# Changing a minibinder against a Microbispora regulatory protein

The starting design is a 66-residue minibinder whose two helices, joined by a loop, lie against a regulatory protein from Microbispora.

Target sequence, possibly a single domain: MRFWRGDALFDMGRTDELVAWGDRLDEDRRSVTEDLFDVRLARGYHHEIVGTLGDWTSRHPLRERPHRQLMLALYRSGRSHDASIAYRRLRHRLVEQAGVEPAPATQSLHHRILAADPPVVTL

Starting binder: DDDDDDDDDAAIFIEILIAAVLQNIREANELLDEDFENRGIARTLRRRTFRLLRRVLRYARRFRRQ

Modelled complex:
Amino acid sequence: MRFWRGDALFDMGRTDELVAWGDRLDEDRRSVTEDLFDVRLARGYHHEIVGTLGDWTSRHPLRERPHRQLMLALYRSGRSHDASIAYRRLRHRLVEQAGVEPAPATQSLHHRILAADPPVVTL
Amino acid sequence: DDDDDDDDDAAIFIEILIAAVLQNIREANELLDEDFENRGIARTLRRRTFRLLRRVLRYARRFRRQ
């Protein structure tokens, strides 16, 4: 059973007010999911969430926050090269599909991972 | 299926949502017990999870009444 099916809960045949509610709920759901990723990273579950973050970022390819979470999870798992690949893939998609560079927070994380002492890299 | 308007299907969706909410609350509370420096992250998850629950329940009640 999937409560979160599609981008809206049930929007077929609804009024514009209900459609706007469904859209707002979908963004709230995405944000809460990413809040949970922050909690799991803070609890040291970087190994356990890499796969989940990989799937999530595939479904939301232009959302930078979960890509930063994936980069950090990969880095803390000893996979710094894979973290750099994740950054470059995001950058490519942003430039190609939206015509923008990654946000400063994303670029800063990448630079810190490239230069960093692993125990102190955080979001 | 996904768009059959059955009251049992809606109840199942709400039960799954409540279970997910409870899991989020448990994880936030465990972080609060473990890590002083990350209390803001835990409080944000807890606060936004309850807000999402309230919004979904309001939406579901309006949907079911129609």

In the binder's first helix, Phe13 and Leu17 rest on target Phe3, while Glu27 and Glu30 pair with target arginines. The second helix lays Leu45, Leu52, Val56 and Tyr59 along a mostly nonpolar stretch of the target.

All structures and outcomes here come from computational prediction and interface scoring, without experimental confirmation. Each variant changes binder residues in the best design so far, the incumbent, and is compared with it.

## Ile41→Met, Arg48→Lys, Tyr59→Glu

Q: Ile41 touches target Asp38 and Val39, Arg48 pairs with target Asp35, and Tyr59 covers target Leu9, Leu18, Trp21 and Leu25. What do these changes do?

A: Predicted binding is reduced, so the start remains the incumbent. The pose shifts, and Met41 and Lys48 keep their partners, but Glu59 retains only target Trp21. A carboxylate probably suits that nonpolar patch poorly.

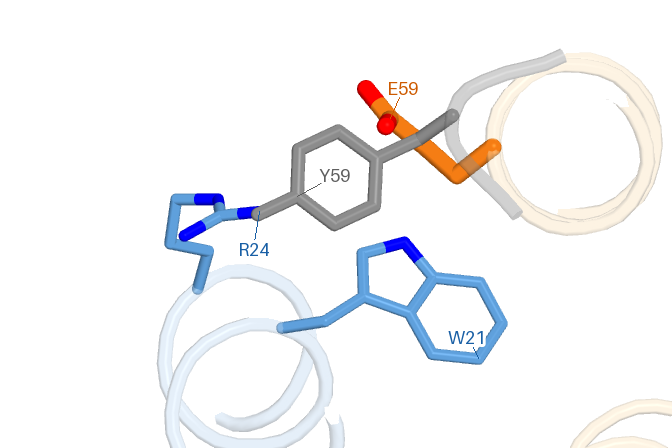
Tyr59→Glu near target Trp21 and Arg24, with the old binder overlaid on the new pose (old side chain gray, new orange, target blue). The close-ups each come from a single predicted structure, whose polar contacts are dashed; a bond that most other predictions lack is treated as absent in the text.

## Glu27→Leu, Glu30→Arg, Val56→Leu

Q: Both glutamates pair with target Arg43, Glu27 also meets target Arg40 and Leu36, and Val56 touches target Leu25. How does this variant fare?

A: It comes out behind in the prediction. The binder shifts, with Leu56 still on target Leu25, but positions 27 and 30 lose their salt bridges. Leucine and arginine are plausibly poor partners for the target's arginines.

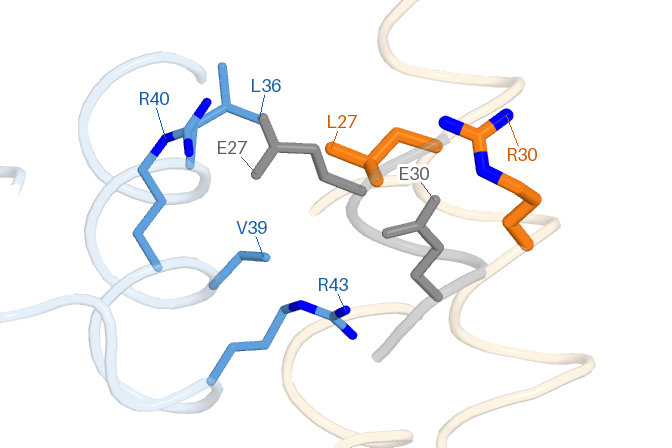
Glu27→Leu and Glu30→Arg beside target Leu36, Arg40 and Arg43.

## Glu34→Asp, Tyr59→Leu, Phe63→Arg

Q: Glu34 pairs with target Arg43, Tyr59 occupies the patch around target Trp21, and Phe63 grazes target Arg14. What follows from replacing them?

A: The variant is expected to be a weaker binder. Asp34 loses the salt bridge, Leu59 only brushes target Met12 and Leu25, and Arg63 makes little contact. Leucine may be too small to replace the ring.

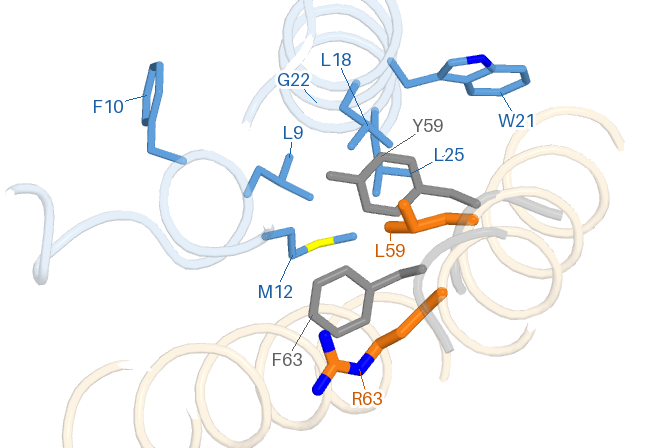
Tyr59→Leu and Phe63→Arg with target Met12, Leu18, Trp21 and Leu25.

## Leu31→Tyr, Leu45→Met, Gln66→Ala

Q: Leu31 touches target Val39, Ala42 and Arg43, Leu45 sits on target Asp35, Leu36 and Val39, and Gln66 has no regular partner. What is the effect?

A: Predicted binding is greatly reduced, and the binder cannot be placed reliably. Either leucine's shape may matter, but there are no dependable contacts to tell which.

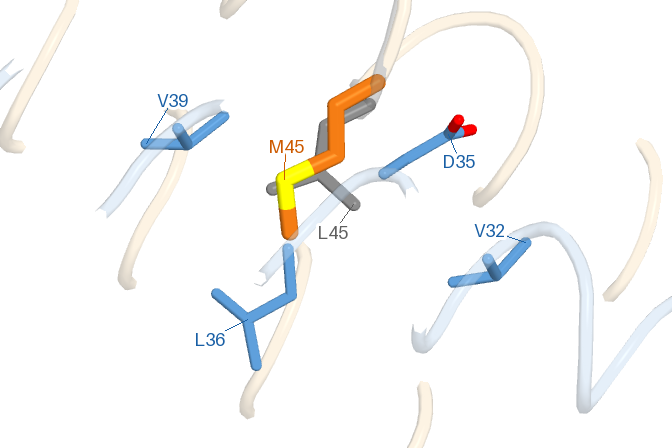
Leu45→Met among target Val32, Asp35, Leu36 and Val39.

## Phe13→Tyr, Asp35→Gln, Asn38→Tyr

Q: Phe13 rests on target Phe3. In the binder's loop, Asn38 touches target Ala42 and Asp35 skims it. Where does this variant rank?

A: It is far inferior by the score. The loop contacts persist, while Tyr13 leaves target Phe3 and hydrogen-bonds to target Asp26. The hydroxyl may favor another placement, though the contacts hardly explain so large a loss.

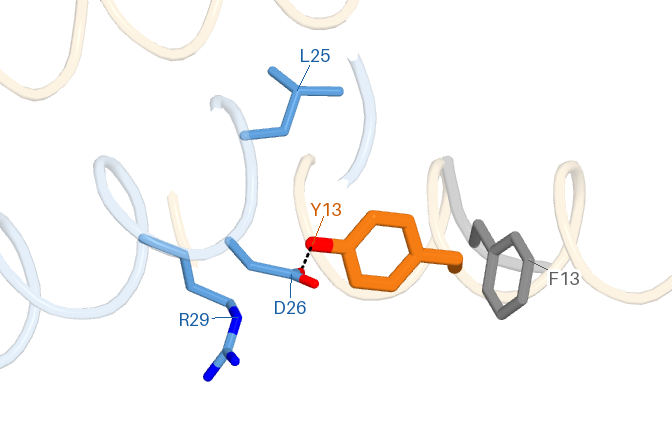
Phe13→Tyr near target Leu25, Asp26 and Arg29, with the old binder overlaid on the new pose.

## Arg55→Glu, Arg58→Met, Arg62→Phe

Q: Arg55 pairs with target Asp28, Arg58 lies on target Trp21, and Arg62 grazes target Glu17. What happens without these arginines?

A: Predicted binding is essentially unchanged, and the incumbent stays. In a shifted pose, Glu55 loses the salt bridge, Met58 keeps target Trp21, and Phe62 meets target Met12, Leu18 and Trp21. Gains and losses may cancel.

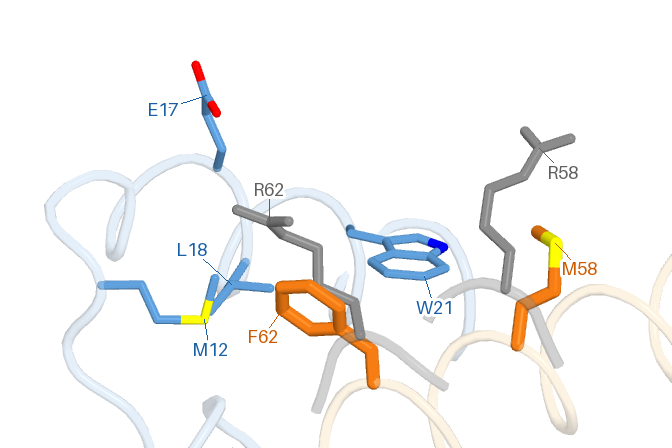
Arg62→Phe and Arg58→Met beside target Met12, Leu18 and Trp21.

## Phe13→Tyr, Gln23→Tyr, Arg48→Tyr

Q: Phe13 contacts target Phe3, Gln23 brushes target Arg40, and Arg48 pairs with target Asp35. How do three tyrosines compare?

A: They are predicted to impair binding severely, and no trustworthy pose emerges. Tyr13 is a suspect, being shared with an earlier large loss, as is removing the charge opposite target Asp35.

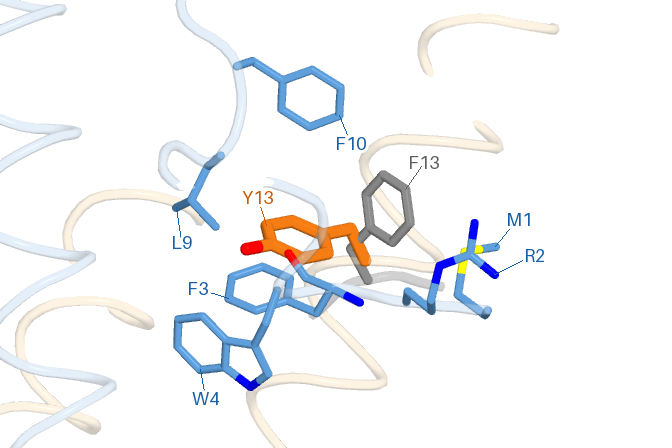
Phe13→Tyr near target Phe3 and Trp4, with the variant overlaid on the earlier pose.

## Glu27→Gln, Ala42→Leu, Arg58→Ala

Q: Glu27 meets target Leu36, Arg40 and Arg43, binder Ala42 scarcely reaches target Val39, and Arg58 leans on target Trp21. What results?

A: The variant comes out ahead in the prediction and becomes the incumbent. Gln27 hydrogen-bonds to target Arg40, Leu42 packs against target Val39, and Ala58 only skims target Trp21. The binder shifts, bringing Phe13 onto target Gly22 and Asp26, and Leu17 onto target Leu25. Leu42 may fill a gap, but no change is tested alone.

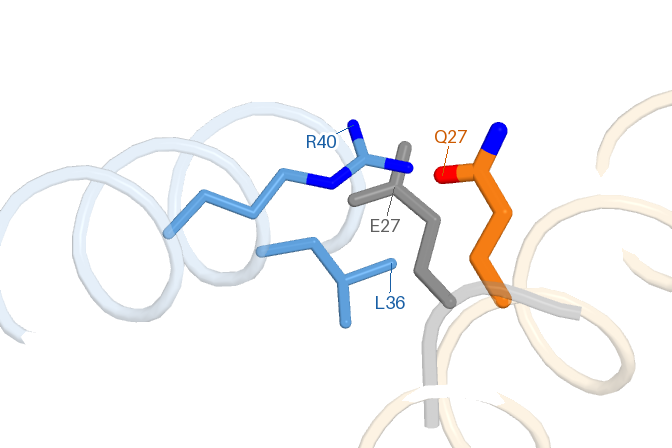
Glu27→Gln with target Leu36 and Arg40, the old binder overlaid on the new pose.

## Glu34→Asn, Asn38→Ser, Tyr59→Ser

Q: Glu34 and Asn38 now graze target Tyr45 and Arg43, respectively. Tyr59 covers target Leu18, Trp21, Gly22 and Leu25, hydrogen-bonding to the Leu18 backbone. What do smaller side chains do?

A: Predicted binding is sharply reduced, leaving the pose uncertain. Since the two loop residues touched little, losing the broad ring at 59 is the likeliest cause.

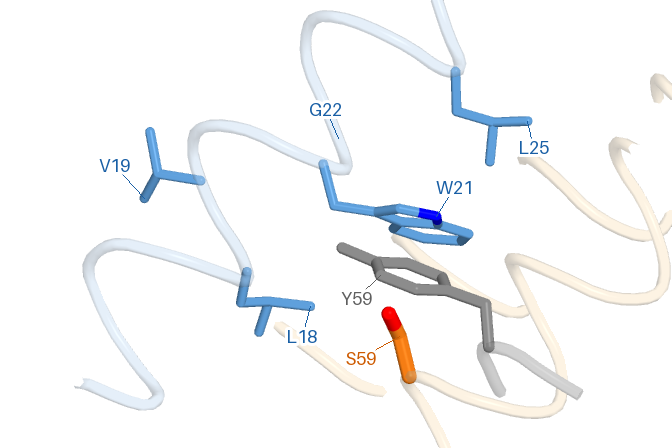
Tyr59→Ser beside target Leu18, Trp21, Gly22 and Leu25.

## Phe13→Trp, Leu45→Pro, Arg62→Phe

Q: Phe13 lies on target Gly22 and Asp26, Leu45 on target Val32, Asp35 and Leu36, and Arg62 on target Trp21. How do the replacements fare?

A: The variant is expected to be a much weaker binder and has no reliable placement. Proline lacks the backbone hydrogen that a helix uses for bonding, so it probably disrupts the second helix.

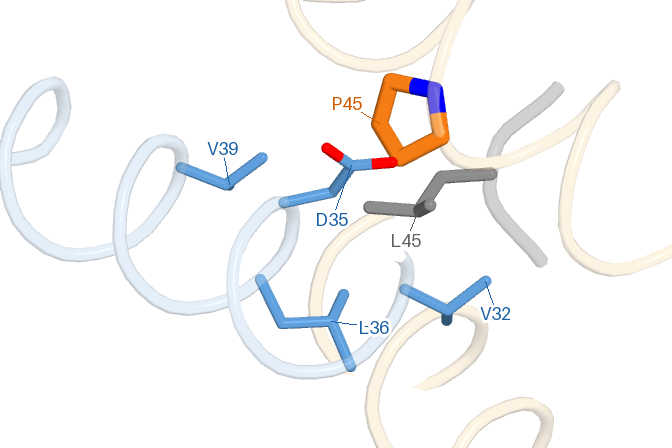
Leu45→Pro facing target Val32, Asp35 and Leu36.

## Leu17→Gln, Asn38→Gln, Arg62→Trp

Q: Leu17 contacts target Leu25, Asp26 and Arg29, Asn38 brushes target Arg43, and Arg62 touches target Trp21. Which way does the prediction go?

A: The variant falls far behind, with no convincing pose. Burying a polar amide at 17 may be costly, although the bulky Trp62 could contribute.

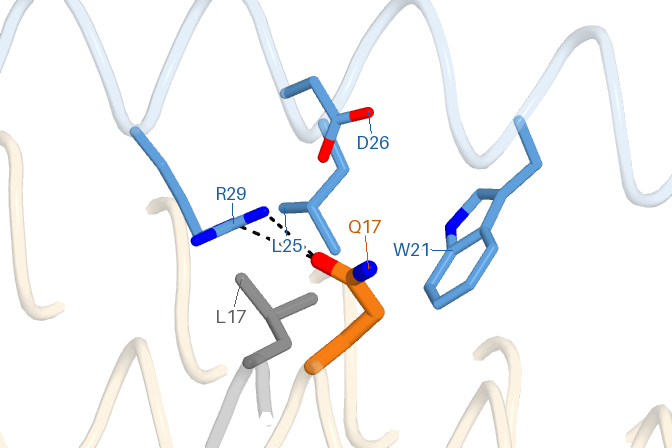
Leu17→Gln near target Leu25, Asp26 and Arg29.

## Leu17→Ala, Ala28→Met, Asp35→Thr

Q: Leu17 sits against target Leu25, Asp26 and Arg29, Ala28 skims target Leu36, and binder Asp35 pairs with target Arg43. What is the outcome?

A: The changes are predicted to impair binding greatly, and the pose is unresolved. Alanine probably leaves a hollow at 17, but crowding at 28 or removal of the loop's charge could also matter.

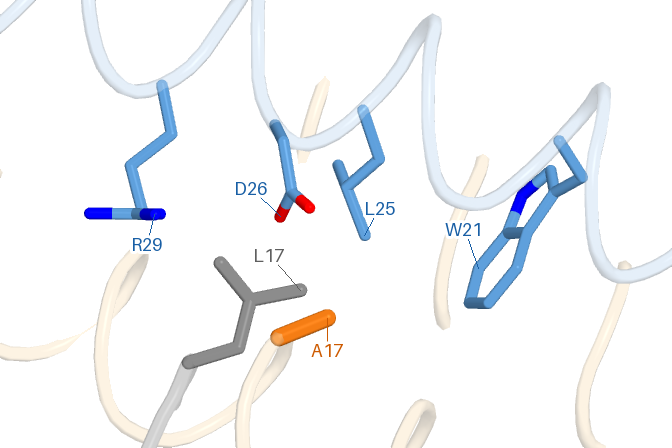
Leu17→Ala with target Trp21, Leu25, Asp26 and Arg29.

## Glu37→Asp, Leu45→Lys, Arg62→Ile

Q: Glu37 grazes target Arg43, Leu45 nestles against target Val32, Asp35 and Leu36, and Arg62 meets target Trp21. How does this combination compare?

A: It is far inferior by the score and cannot be positioned with confidence. Despite the nearby target Asp35, lysine probably pays heavily for placing a charge against valine and leucine.

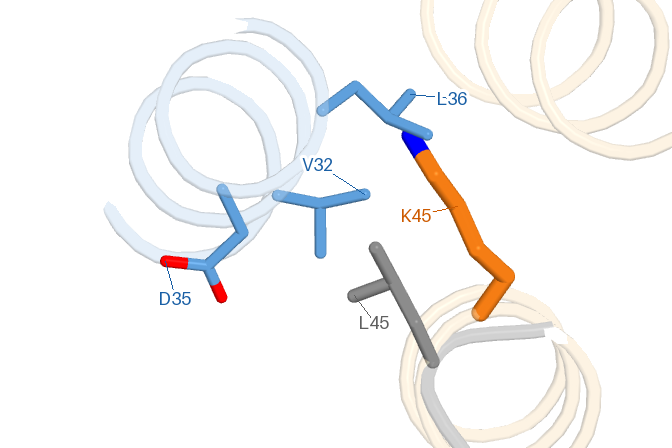
Leu45→Lys near target Val32, Asp35 and Leu36, with the variant overlaid on the earlier pose.

## Asn24→Leu, Ile41→Glu, Ala58→Arg

Q: Asn24 touches target Val32 and Leu36 and hydrogen-bonds to target Thr33 and the Arg29 backbone. Ile41 skims target Val39, and Ala58 target Trp21. What do these changes bring?

A: Predicted binding is improved, and all three pass into the new incumbent. Leu24 packs against target Arg29, Val32, Thr33 and Leu36, whereas Glu41 and Arg58 make little or no contact. Nonpolar packing at 24 therefore seems worth more than the hydrogen bonds, whose polar groups must shed water to form.

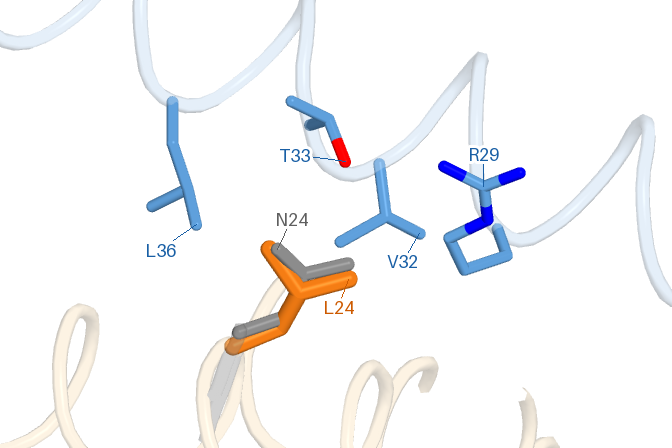
Asn24→Leu among target Arg29, Val32, Thr33 and Leu36.

## Phe36→Tyr, Leu52→Glu, Arg55→Ala

Q: Phe36 rests on target Arg43 and Tyr45, and Leu52 on target Leu25, Asp28 and Arg29. Arg55 touches target Leu25 and pairs with target Asp28. What happens here?

A: The variant comes out far behind in the prediction, without a dependable pose. Glu52 would bury a negative charge beside target Asp28, the likeliest problem given that an earlier variant tolerated losing Arg55.

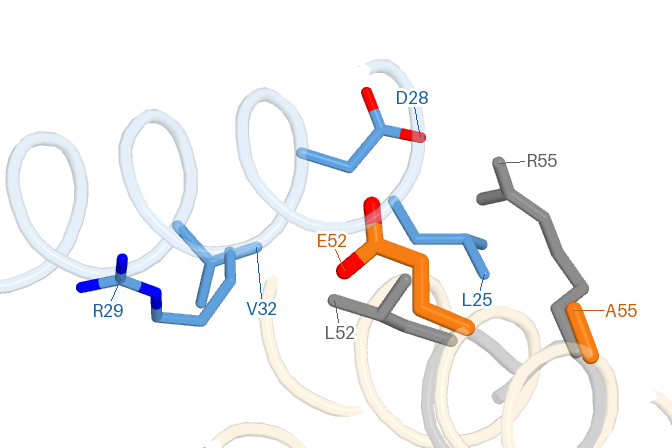
Leu52→Glu and Arg55→Ala near target Leu25, Asp28 and Arg29, with the variant overlaid on the earlier pose.

## Phe13→Trp, Leu17→Met, Tyr59→Phe

Q: Phe13 touches target Gly22 and Asp26, Leu17 meets target Arg29, and Tyr59 covers the target's Trp21 patch while hydrogen-bonding to its Leu18 backbone. What is predicted?

A: Predicted binding is about unchanged, so the incumbent stays. Trp13 and Met17 both reach target Leu25 and Asp26, while Phe59 keeps the ring's packing without the hydrogen bond. The ring probably matters more than its hydroxyl.

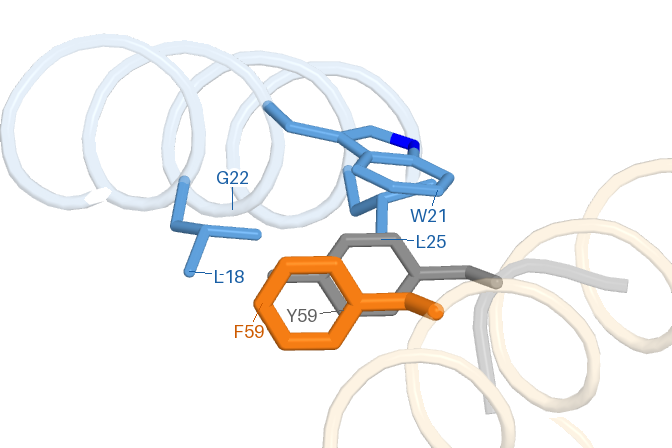
Tyr59→Phe against target Leu18, Trp21, Gly22 and Leu25.

## The resulting design and what the target wants

The best design carries Asn24→Leu, Glu27→Gln, Ile41→Glu and Ala42→Leu, with Arg58 restored. Its interface is confidently modelled, and it is expected to be a far stronger binder than the start.

Final binder: DDDDDDDDDAAIFIEILIAAVLQLIRQANELLDEDFENRGELRTLRRRTFRLLRRVLRYARRFRRQ

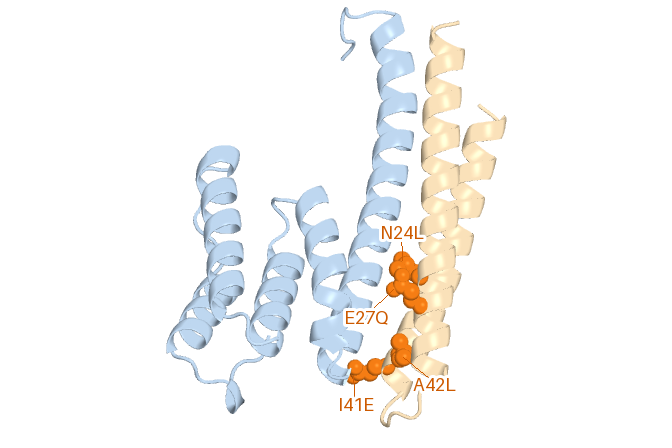
The final complex, with the target pale blue, the binder pale orange and side chains that differ from the start as orange spheres.

The predictions favor nonpolar coverage of the target's helical face from Leu18 to Val39, though grouped changes make each position's role an inference. On the binder, that means leucines at 24, 42, 45 and 52, tyrosine or phenylalanine at 59, leucine or methionine at 17, and phenylalanine or tryptophan at 13.

Polar partners line the edges of the favored design: Gln27 meets target Arg40, Glu34 target Arg43, Arg48 target Asp35, and the seemingly more dispensable Arg55 target Asp28.

The predictions disfavor variants with charge at binder positions 45 or 52, proline or methionine at 45, tyrosine at 13, a small or polar residue at 17, or no aromatic ring at 59.